Mutations in a nanobody against an Amycolatopsis PadR protein

The target was a PadR N-terminal domain-containing protein from Amycolatopsis, a member of a family of transcription regulators. The site spanned helices, strands and a loop, and mixed tyrosine rings with positively charged side chains.

Target sequence: MEISQLLKGVLDLAVLAVLRGEDGYGYDVLRRLRIAGLQEVGDASVYGTLRRLYKAGLLTSYVVPSEEGPHRKYYSLNEPGRQRLEESGQTWRTFATTMNSLLGEAA

Starting nanobody (VHH) sequence: EVQLVESGGGLVQPGRSLTLSCAASGFTISEYIMGWYRQAPGKQRELVAAIWDDKTYYADSVKGRFTISRDNAKNSIYLQMNSLRPEDTALYYCAAVSEDPSQDYWGQGTQVTVSS

Predicted structure:
């Protein structure tokens, strides 16, 4: 099973988790996901996820003035987004515990 | 092919109004932060106004005088500039900013000159 297939199921959660720590724009979120260990995550997937979560009302956005380049749209987790992160995080923890138990029992 | 084409610049007297237009082709503006930038001779380029979704941003120097608007059906943005001052003299650029720095688009600019 390829890591890209696993990422399809959890990328929303990963993006929300990154934004819980600090607001970010698209390329910044991509960079932080890769530093966290998701090195194979694609740029289009992250940008599409951000746009989808924003259009779903789970993120807010704002523009930061810059002297050296174009302004970027920064994303921030709003209250519905924080709630989705907590709910999805709990679902993930339950799923991960089950999978780890099964894999430990496969011996 | 991606293009941003500005129009509406010109020479106007202080206190008058001017409307700039920016028509986009080759992409859909609703998925971008659309903005107006300006650069006066000898100065750094500055963001004047931006619009994305239902949100706007204005530089302090133009708040209350300039209004950005968007018409998704015409794939265009506009800048209504009221109460123009000589310090508003600049080359005005339309820009589309995305999540990926490699996908930003810029127009060629339209000159606005405010002089008596």
């Amino acid at each position: 099973m390829e890591i890209s297939q696993l990422l399809k199921g959890v990328l929303d959660l990963a993006v929300l988790a990154v934004l819980r720590g600090e607001d970010g724009y698209g390329y910044d979120v991509l960079r932080r996901l890769r530093i966290a260990g998701l090195q194979e995550v694609g740029d289009a997937s992250v940008y599409g996820t951000l746009r989808r979560l924003y259009k779903a009302g789970l993120l807010t956005s704002y523009v930061v003035p810059s002297e050296e380049g174009p302004h970027r749209k920064y994303y921030s987790l709003n209250e519905p987004g924080r709630q989705r992160l907590e709910e999805s995080g709990q679902t993930w923890r339950t799923f991960a515990t089950t999978m780890n138990s099964l894999l430990g029992e496969a011996a | 092919e991606v293009q941003l084409v500005e129009s509406g610049g010109g020479l106007v007297q202080p206190g008058r109004s001017l409307t700039l237009s920016c028509a986009a082709s080759g992409f859909t503006i609703s998925e971008y932060i659309m903005g107006w930038y300006r650069q006066a001779p000898g100065k750094q380029r500055e963001l004047v106004a931006a619009i994305w979704d239902d949100k706007t941003y204005y530089a302090d120097s133009v708040k209350g005088r300039f209004t950005i608007s968007r018409d998704n059906a015409k794939n265009s943005i506009y800048l209504q500039m009221n109460s123009l001052r000589p310090e508003d003299t600049a080359l005005y650029y339309c820009a589309a900013v995305s999540e990926d720095p490699s996908q930003d688009y810029w127009g060629q600019g339209t000159q606005v000159t405010v002089s008596s």

Residues are numbered sequentially along each chain, not by an antibody scheme. Every structure and binding effect described here was computed, not measured.

At the start, Glu99 in the nanobody's third binding loop, CDR3, hydrogen-bonded to the target's Gly26, Tyr27 and Tyr75, while Val97, Ser98, Pro101 and Asp104 gathered around the target's Arg72. Ile33 of CDR1 and Trp52 of CDR2 lay against the target's strands, and framework residues Tyr37, Leu47 and Trp106 met its loop at Pro70 and His71. Each variant was made from the best design so far, the working design, and compared with it.

Following the mutation of Ser98 to Trp in CDR3, the nanobody was predicted to bind more tightly. Both residues hydrogen-bonded to the target's Arg72 through their backbone. Elsewhere, the binder's Asp100 gained a hydrogen bond to the target's Tyr47, and its Tyr57 lost contact with the target's Pro65. The large ring may have helped indirectly, by influencing how the loop sat. Trp98 entered the working design.

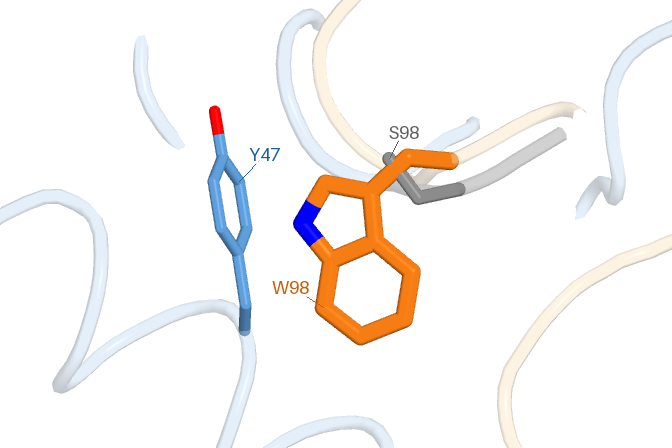
Ser98 to Trp is shown near the target's Tyr47, with the old side chain in gray, the new one in orange and the target residue in blue. Here and below, any dashes link polar atoms that lie close in one sampled model; some don't hold up in repeat predictions, and the text doesn't count them.

Grafting Tyr57 to Leu onto the working design left its predicted grip about the same. This CDR2 tyrosine had rested on the target's Val63, whereas leucine only grazed Val63 and His71. The binder's Asp100 lost its bond to the target's Tyr47 but also escaped the like charge of Asp43, so losses and gains may have balanced. Tyr57 stayed.

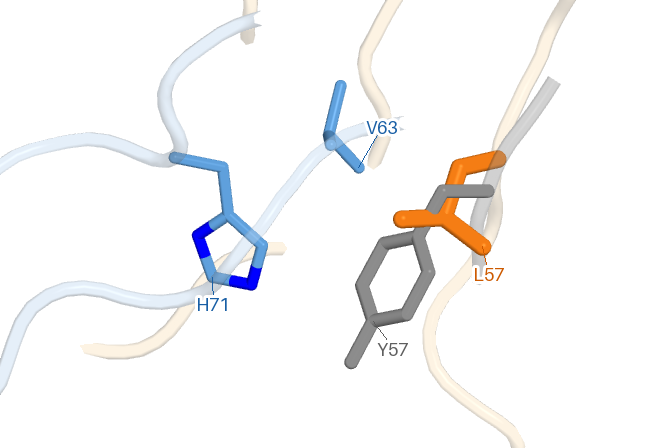
Tyr57 to Leu is shown with the target's Val63 and His71.

When Ile33 to His in CDR1 and Asp53 to Asn in CDR2 were introduced together, the prediction was impaired binding. Ile33 had packed against the target's Val63, Arg72 and Lys73, while Asp53 had a hydrogen bond to its Tyr54 and a salt bridge to Lys73. The variant could not be placed reliably and was dropped. Asparagine lacks the charge for that bridge, but either mutation could have been responsible.

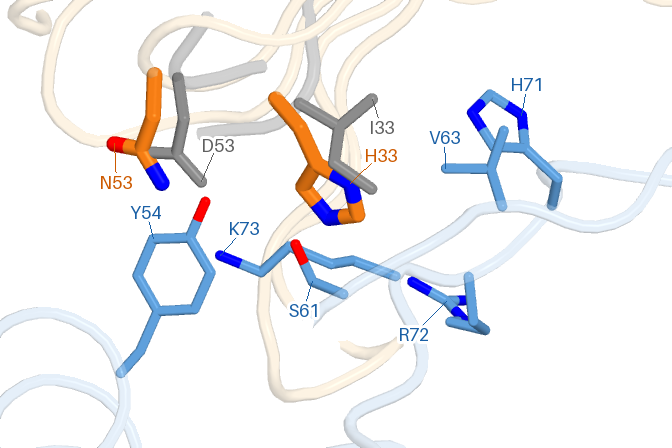
Ile33 to His and Asp53 to Asn are shown with the target's Tyr54, Val63, Arg72 and Lys73.

Following Glu99 to Phe and Asp100 to Leu in CDR3, the nanobody was expected to bind far less tightly, and no trustworthy structure emerged. Neither hydrophobic side chain could supply the hydrogen bonds that the acids had made to the target's Gly26, Tyr75 and Tyr47. That was a plausible cause, though the two effects could not be separated. Both acids stayed.

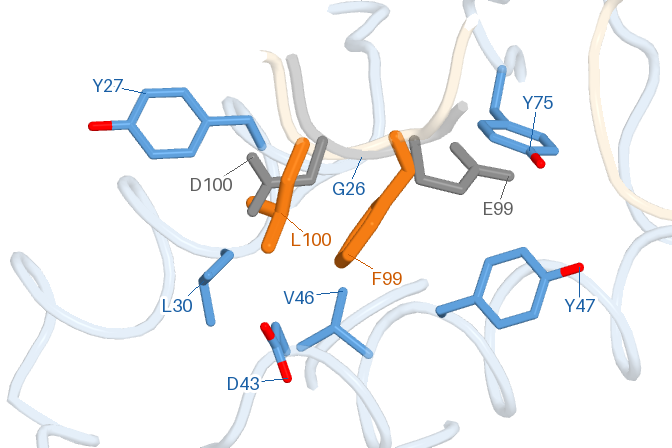
Glu99 to Phe and Asp100 to Leu are shown with the target's Gly26, Tyr27, Asp43, Tyr47 and Tyr75.

Placing Ile33 to Gln in the working design left its modelled grip essentially unchanged. Glutamine gave up the packing on the target's Val63, Arg72 and Lys73 and hydrogen-bonded to the Lys73 backbone instead. A polar contact apparently compensated for the nonpolar ones, and the mutation was not kept.

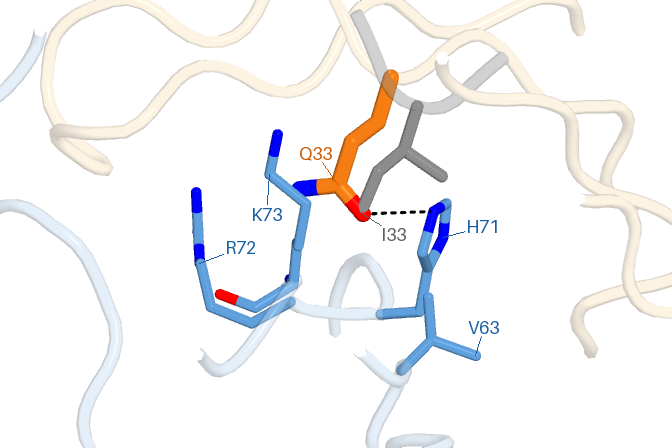
Ile33 to Gln is shown with the target's Val63, His71, Arg72 and Lys73.

With Glu99 to Tyr, the computed verdict was weaker binding. Tyrosine preserved the packing on the target's Gly26, Tyr47 and Tyr75 and the backbone-to-backbone bond with Tyr27, but lost the hydrogen bonds to Tyr75 and the Gly26 backbone. Filling the space seemed insufficient without the carboxylate's hydrogen bonds, and Glu99 remained.

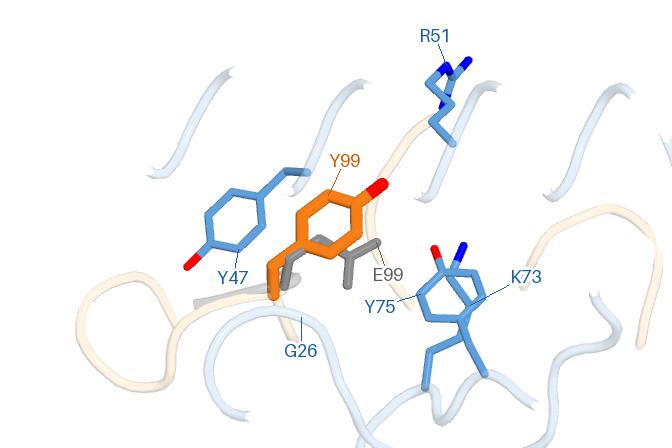
Glu99 to Tyr is shown with the target's Gly26, Tyr47 and Tyr75.

After Asp100 to Gly, the nanobody was predicted to bind less tightly. Aspartate had both packed against and hydrogen-bonded to the target's Tyr47, which glycine hardly reached. Among other shifts, the binder's Val97 and Trp98 lost their contacts with the target's Arg72. Glycine frees the backbone, so it may have unsettled the neighbouring stretch of CDR3. It was not retained.

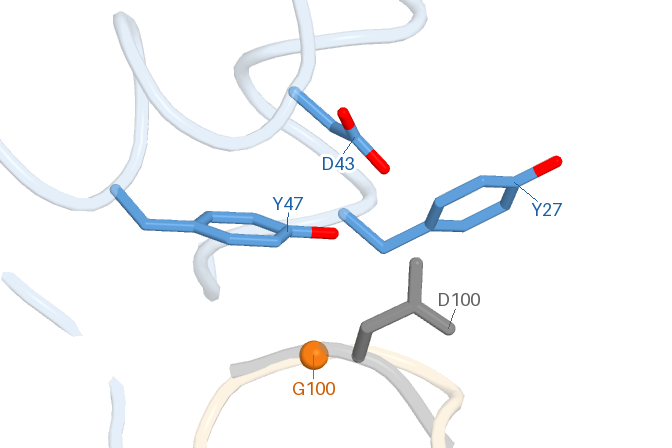
Asp100 to Gly is shown with the target's Tyr27, Asp43 and Tyr47.

Grafting Glu99 to Asp onto the working design loosened its predicted grip. Aspartate kept the charge and the bonds to the target's Tyr27 and Tyr75, but lost the bond to the Gly26 backbone and the packing on Tyr75. Since it is only one methylene shorter, reach appeared to matter here. Glutamate stayed.

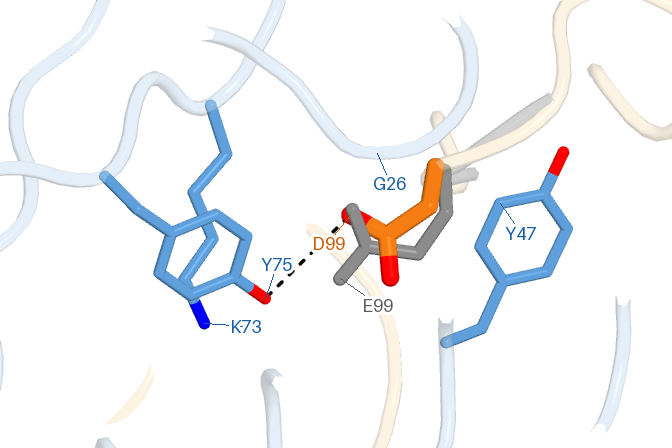
Glu99 to Asp is shown with the target's Gly26, Tyr47, Lys73 and Tyr75.

When Pro101 to Asp was introduced in CDR3, predicted binding was impaired. Proline had lain against the target's Tyr27 and Arg72. An acid near arginine might look attractive, but the exchange also removed a ring that restrains the backbone. With no dependable model of the complex, that explanation remained tentative, and the variant was set aside.

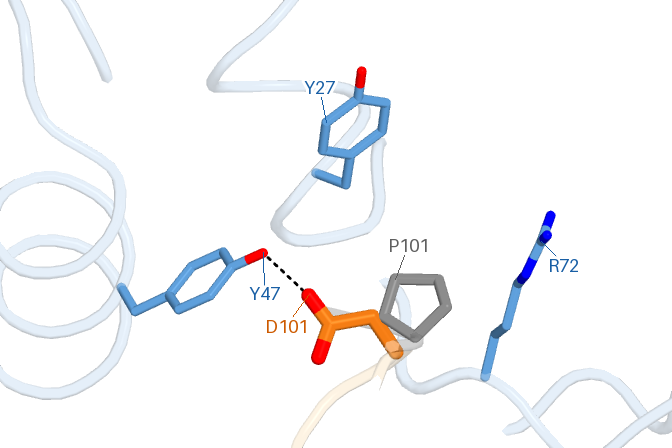
Pro101 to Asp is shown with the target's Tyr27, Tyr47 and Arg72.

Following Pro101 to Trp, the nanobody was expected to bind less tightly. Its position on the target was again uncertain. Tryptophan offered ample surface for the target's Tyr27 and Arg72, so the result suggested that proline's compact, rigid shape counted for more than nonpolar area. Pro101 remained.

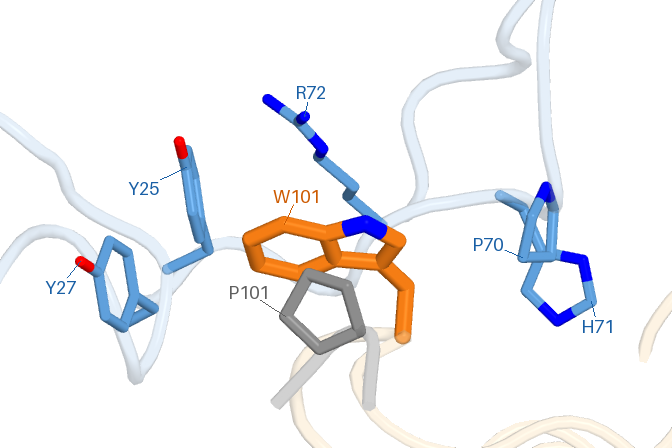
Pro101 to Trp is shown with the target's Tyr25, Tyr27, Pro70, His71 and Arg72.

Adding Glu31 to Asp in CDR1 left the computed grip much as it was. Glutamate had made no steady contact, whereas aspartate packed against the target's helical Arg51 and formed a salt bridge with it. The bridge brought no clear benefit, perhaps because pairing charges costs them some contact with water. Glu31 stayed.

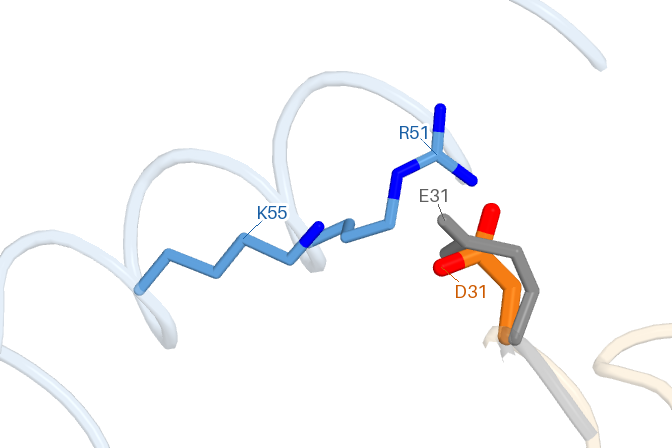
Glu31 to Asp is shown with the target's Arg51 and Lys55.

With the binder's Lys55 to Gln in CDR2 and Asp100 to Ile in CDR3, the prediction was weaker binding. Position 55 only brushed the target before and after. Isoleucine still packed on the target's Tyr47 but could not hydrogen-bond to it, and the adjacent Glu99 lost its bonds to the target's Gly26 and Tyr27. This hinted at a disturbed CDR3, although neither mutation was tested alone. Neither was kept.

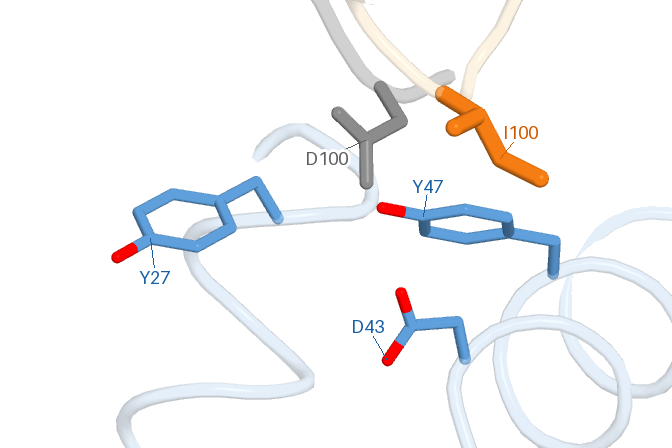
Asp100 to Ile is shown with the target's Tyr27, Asp43 and Tyr47.

After Glu99 to Val, the nanobody was predicted to bind far less tightly. No reliable arrangement of the complex was found. Short, branched and nonpolar, valine presumably could neither span the space between the target's Gly26 and Tyr75 nor replace glutamate's hydrogen bonds. The working design stood.

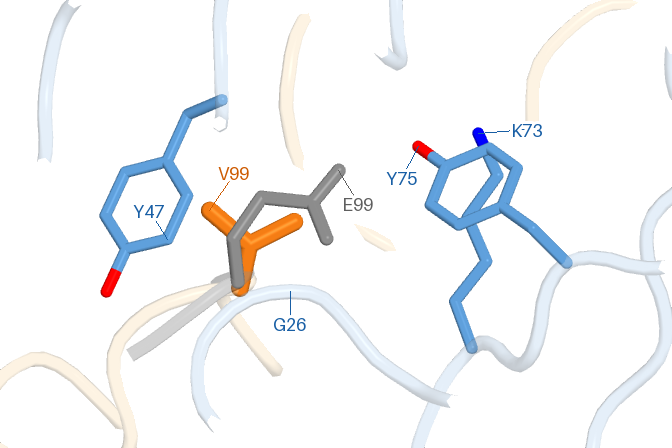
Glu99 to Val is shown with the target's Gly26, Tyr47, Lys73 and Tyr75.

Grafting Asp53 to Gly onto the working design weakened its predicted hold. The mutation removed the side chain that had engaged the target's Tyr54 and Lys73, and may also have made CDR2 more flexible. The model was too uncertain to show the new contacts, and Asp53 stayed.

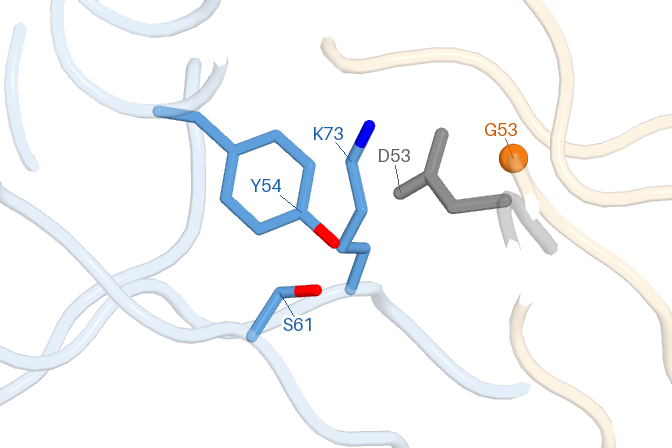
Asp53 to Gly is shown with the target's Tyr54, Ser61 and Lys73.

When Ile33 to Val was introduced, the computed verdict was a large improvement in binding. Valine, smaller by one carbon, kept the packing on the target's Val63 and Lys73 and no longer pressed on Arg72. It may have fitted the strands with less crowding, but the contacts did not explain so large a gain. Val33 joined Trp98 in the working design.

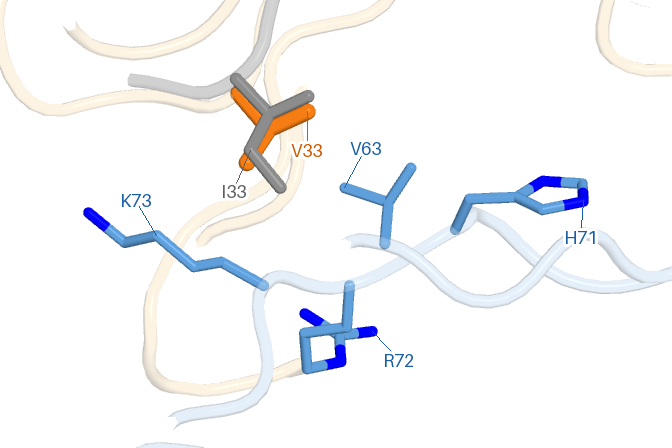
Ile33 to Val is shown with the target's Val63, His71, Arg72 and Lys73.

Following Tyr57 to Val, the nanobody was predicted to bind more tightly. Tyrosine had by then been resting on the target's Val63 and Pro65, and valine kept both contacts. The framework adjusted: Tyr37 and Leu47 gained packing on the target's His71 and Pro65, respectively, while Tyr37 and Trp106 left its Pro70. Valine's compact shape may have suited this nonpolar patch, given that leucine had brought no gain in an earlier background. Val57 was carried forward.

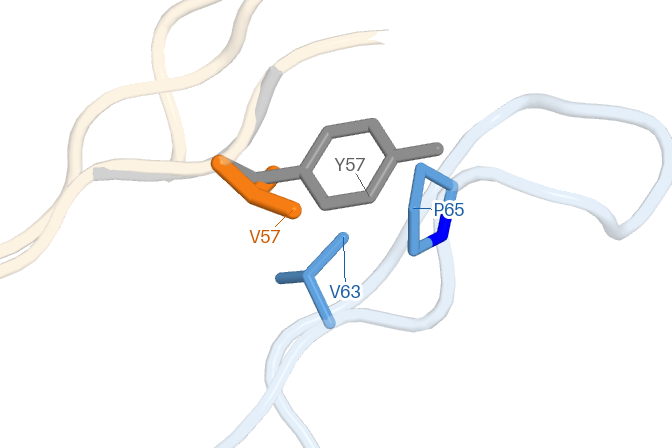
Tyr57 to Val is shown with the target's Val63 and Pro65.

Placing Pro101 to Tyr in the working design greatly loosened its modelled grip. Proline had packed against the target's Tyr25, Tyr27 and Arg72, and tyrosine retained only Arg72. The larger side chain apparently could not nestle against the two rings as proline had, so Pro101 was kept.

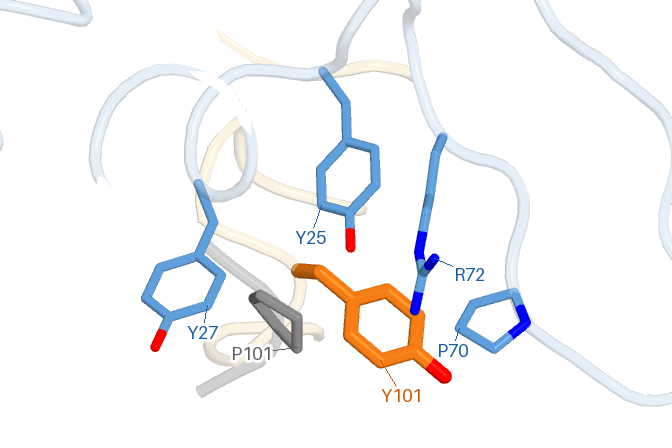
Pro101 to Tyr is shown with the target's Tyr25, Tyr27, Pro70 and Arg72.

With Asp53 to Tyr and Asp100 to Ser, the prediction was improved binding. Asp53 had by then formed salt bridges with the target's Arg51 and Lys73 and touched Tyr54. Tyrosine traded the bridges for broad packing on Arg51, Tyr54, Ser61, Lys73 and Tyr75, plus a hydrogen bond to Tyr75. The binder's Asp54 and Lys55 also gained contacts with the target's Tyr54. At position 100, serine stayed against the target's Tyr27, gave up Tyr47 and removed a negative charge near Asp43. Wider packing, reduced repulsion or both may have helped, and both mutations were kept.

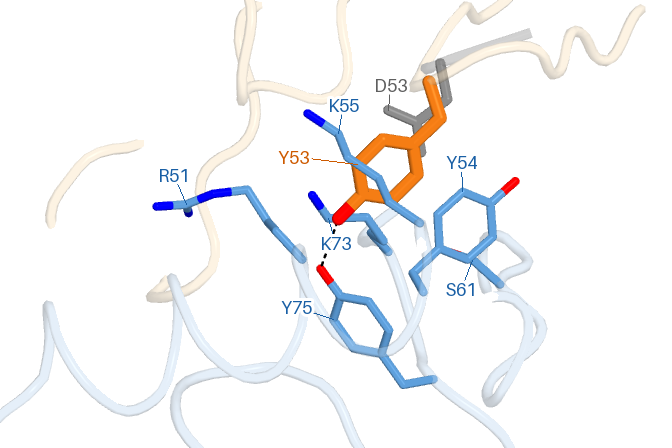
Asp53 to Tyr is shown with the target's Arg51, Tyr54, Ser61, Lys73 and Tyr75.

The best design overall combined Ile33 to Val, Asp53 to Tyr, Tyr57 to Val, Ser98 to Trp and Asp100 to Ser. It was predicted to bind far better than the start, with a confidently modelled interface.

Final sequence: EVQLVESGGGLVQPGRSLTLSCAASGFTISEYVMGWYRQAPGKQRELVAAIWYDKTVYADSVKGRFTISRDNAKNSIYLQMNSLRPEDTALYYCAAVWESPSQDYWGQGTQVTVSS

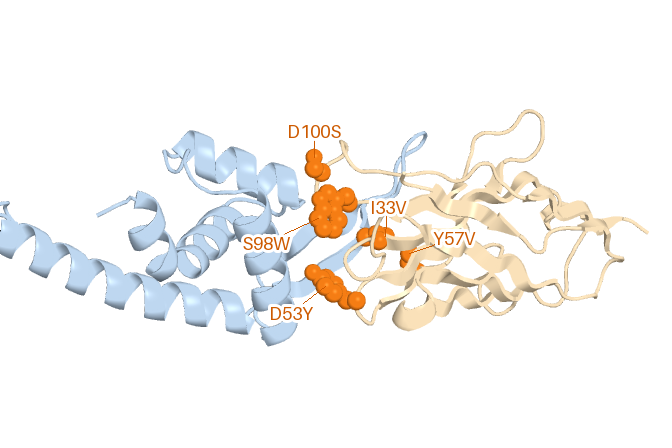
The final complex is shown with the target in pale blue, the nanobody in pale orange and the side chains that differ from the start as orange spheres.

Against this target, the predictions favored a CDR3 anchored by glutamate at 99, long enough to hydrogen-bond to both the target's Gly26 backbone and Tyr75, and by proline at 101. Every replacement tried at either position weakened predicted binding. They also favored tryptophan at 98, which rested on the target's Tyr47 in the final model, and a small polar residue at 100. Glycine there was disfavored, as were the paired mutations containing leucine or isoleucine.

Along the target's strands, the predictions preferred compact, nonpolar valines at binder positions 33 and 57, although Val57 made no steady contact in the final model. Position 53 appeared to need a side chain engaging the target's Tyr54 and Lys73: glycine was one to avoid, and tyrosine, tested only alongside Ser100, fared best. The remaining interface included the binder's Trp52 on the strands, its Val97 and Asp104 at the target's Arg72, and its Tyr37, Leu47 and Trp106 on the target's loop, none of which was varied. Overall, the predictions favored keeping the polar anchor intact and refining the fit around it.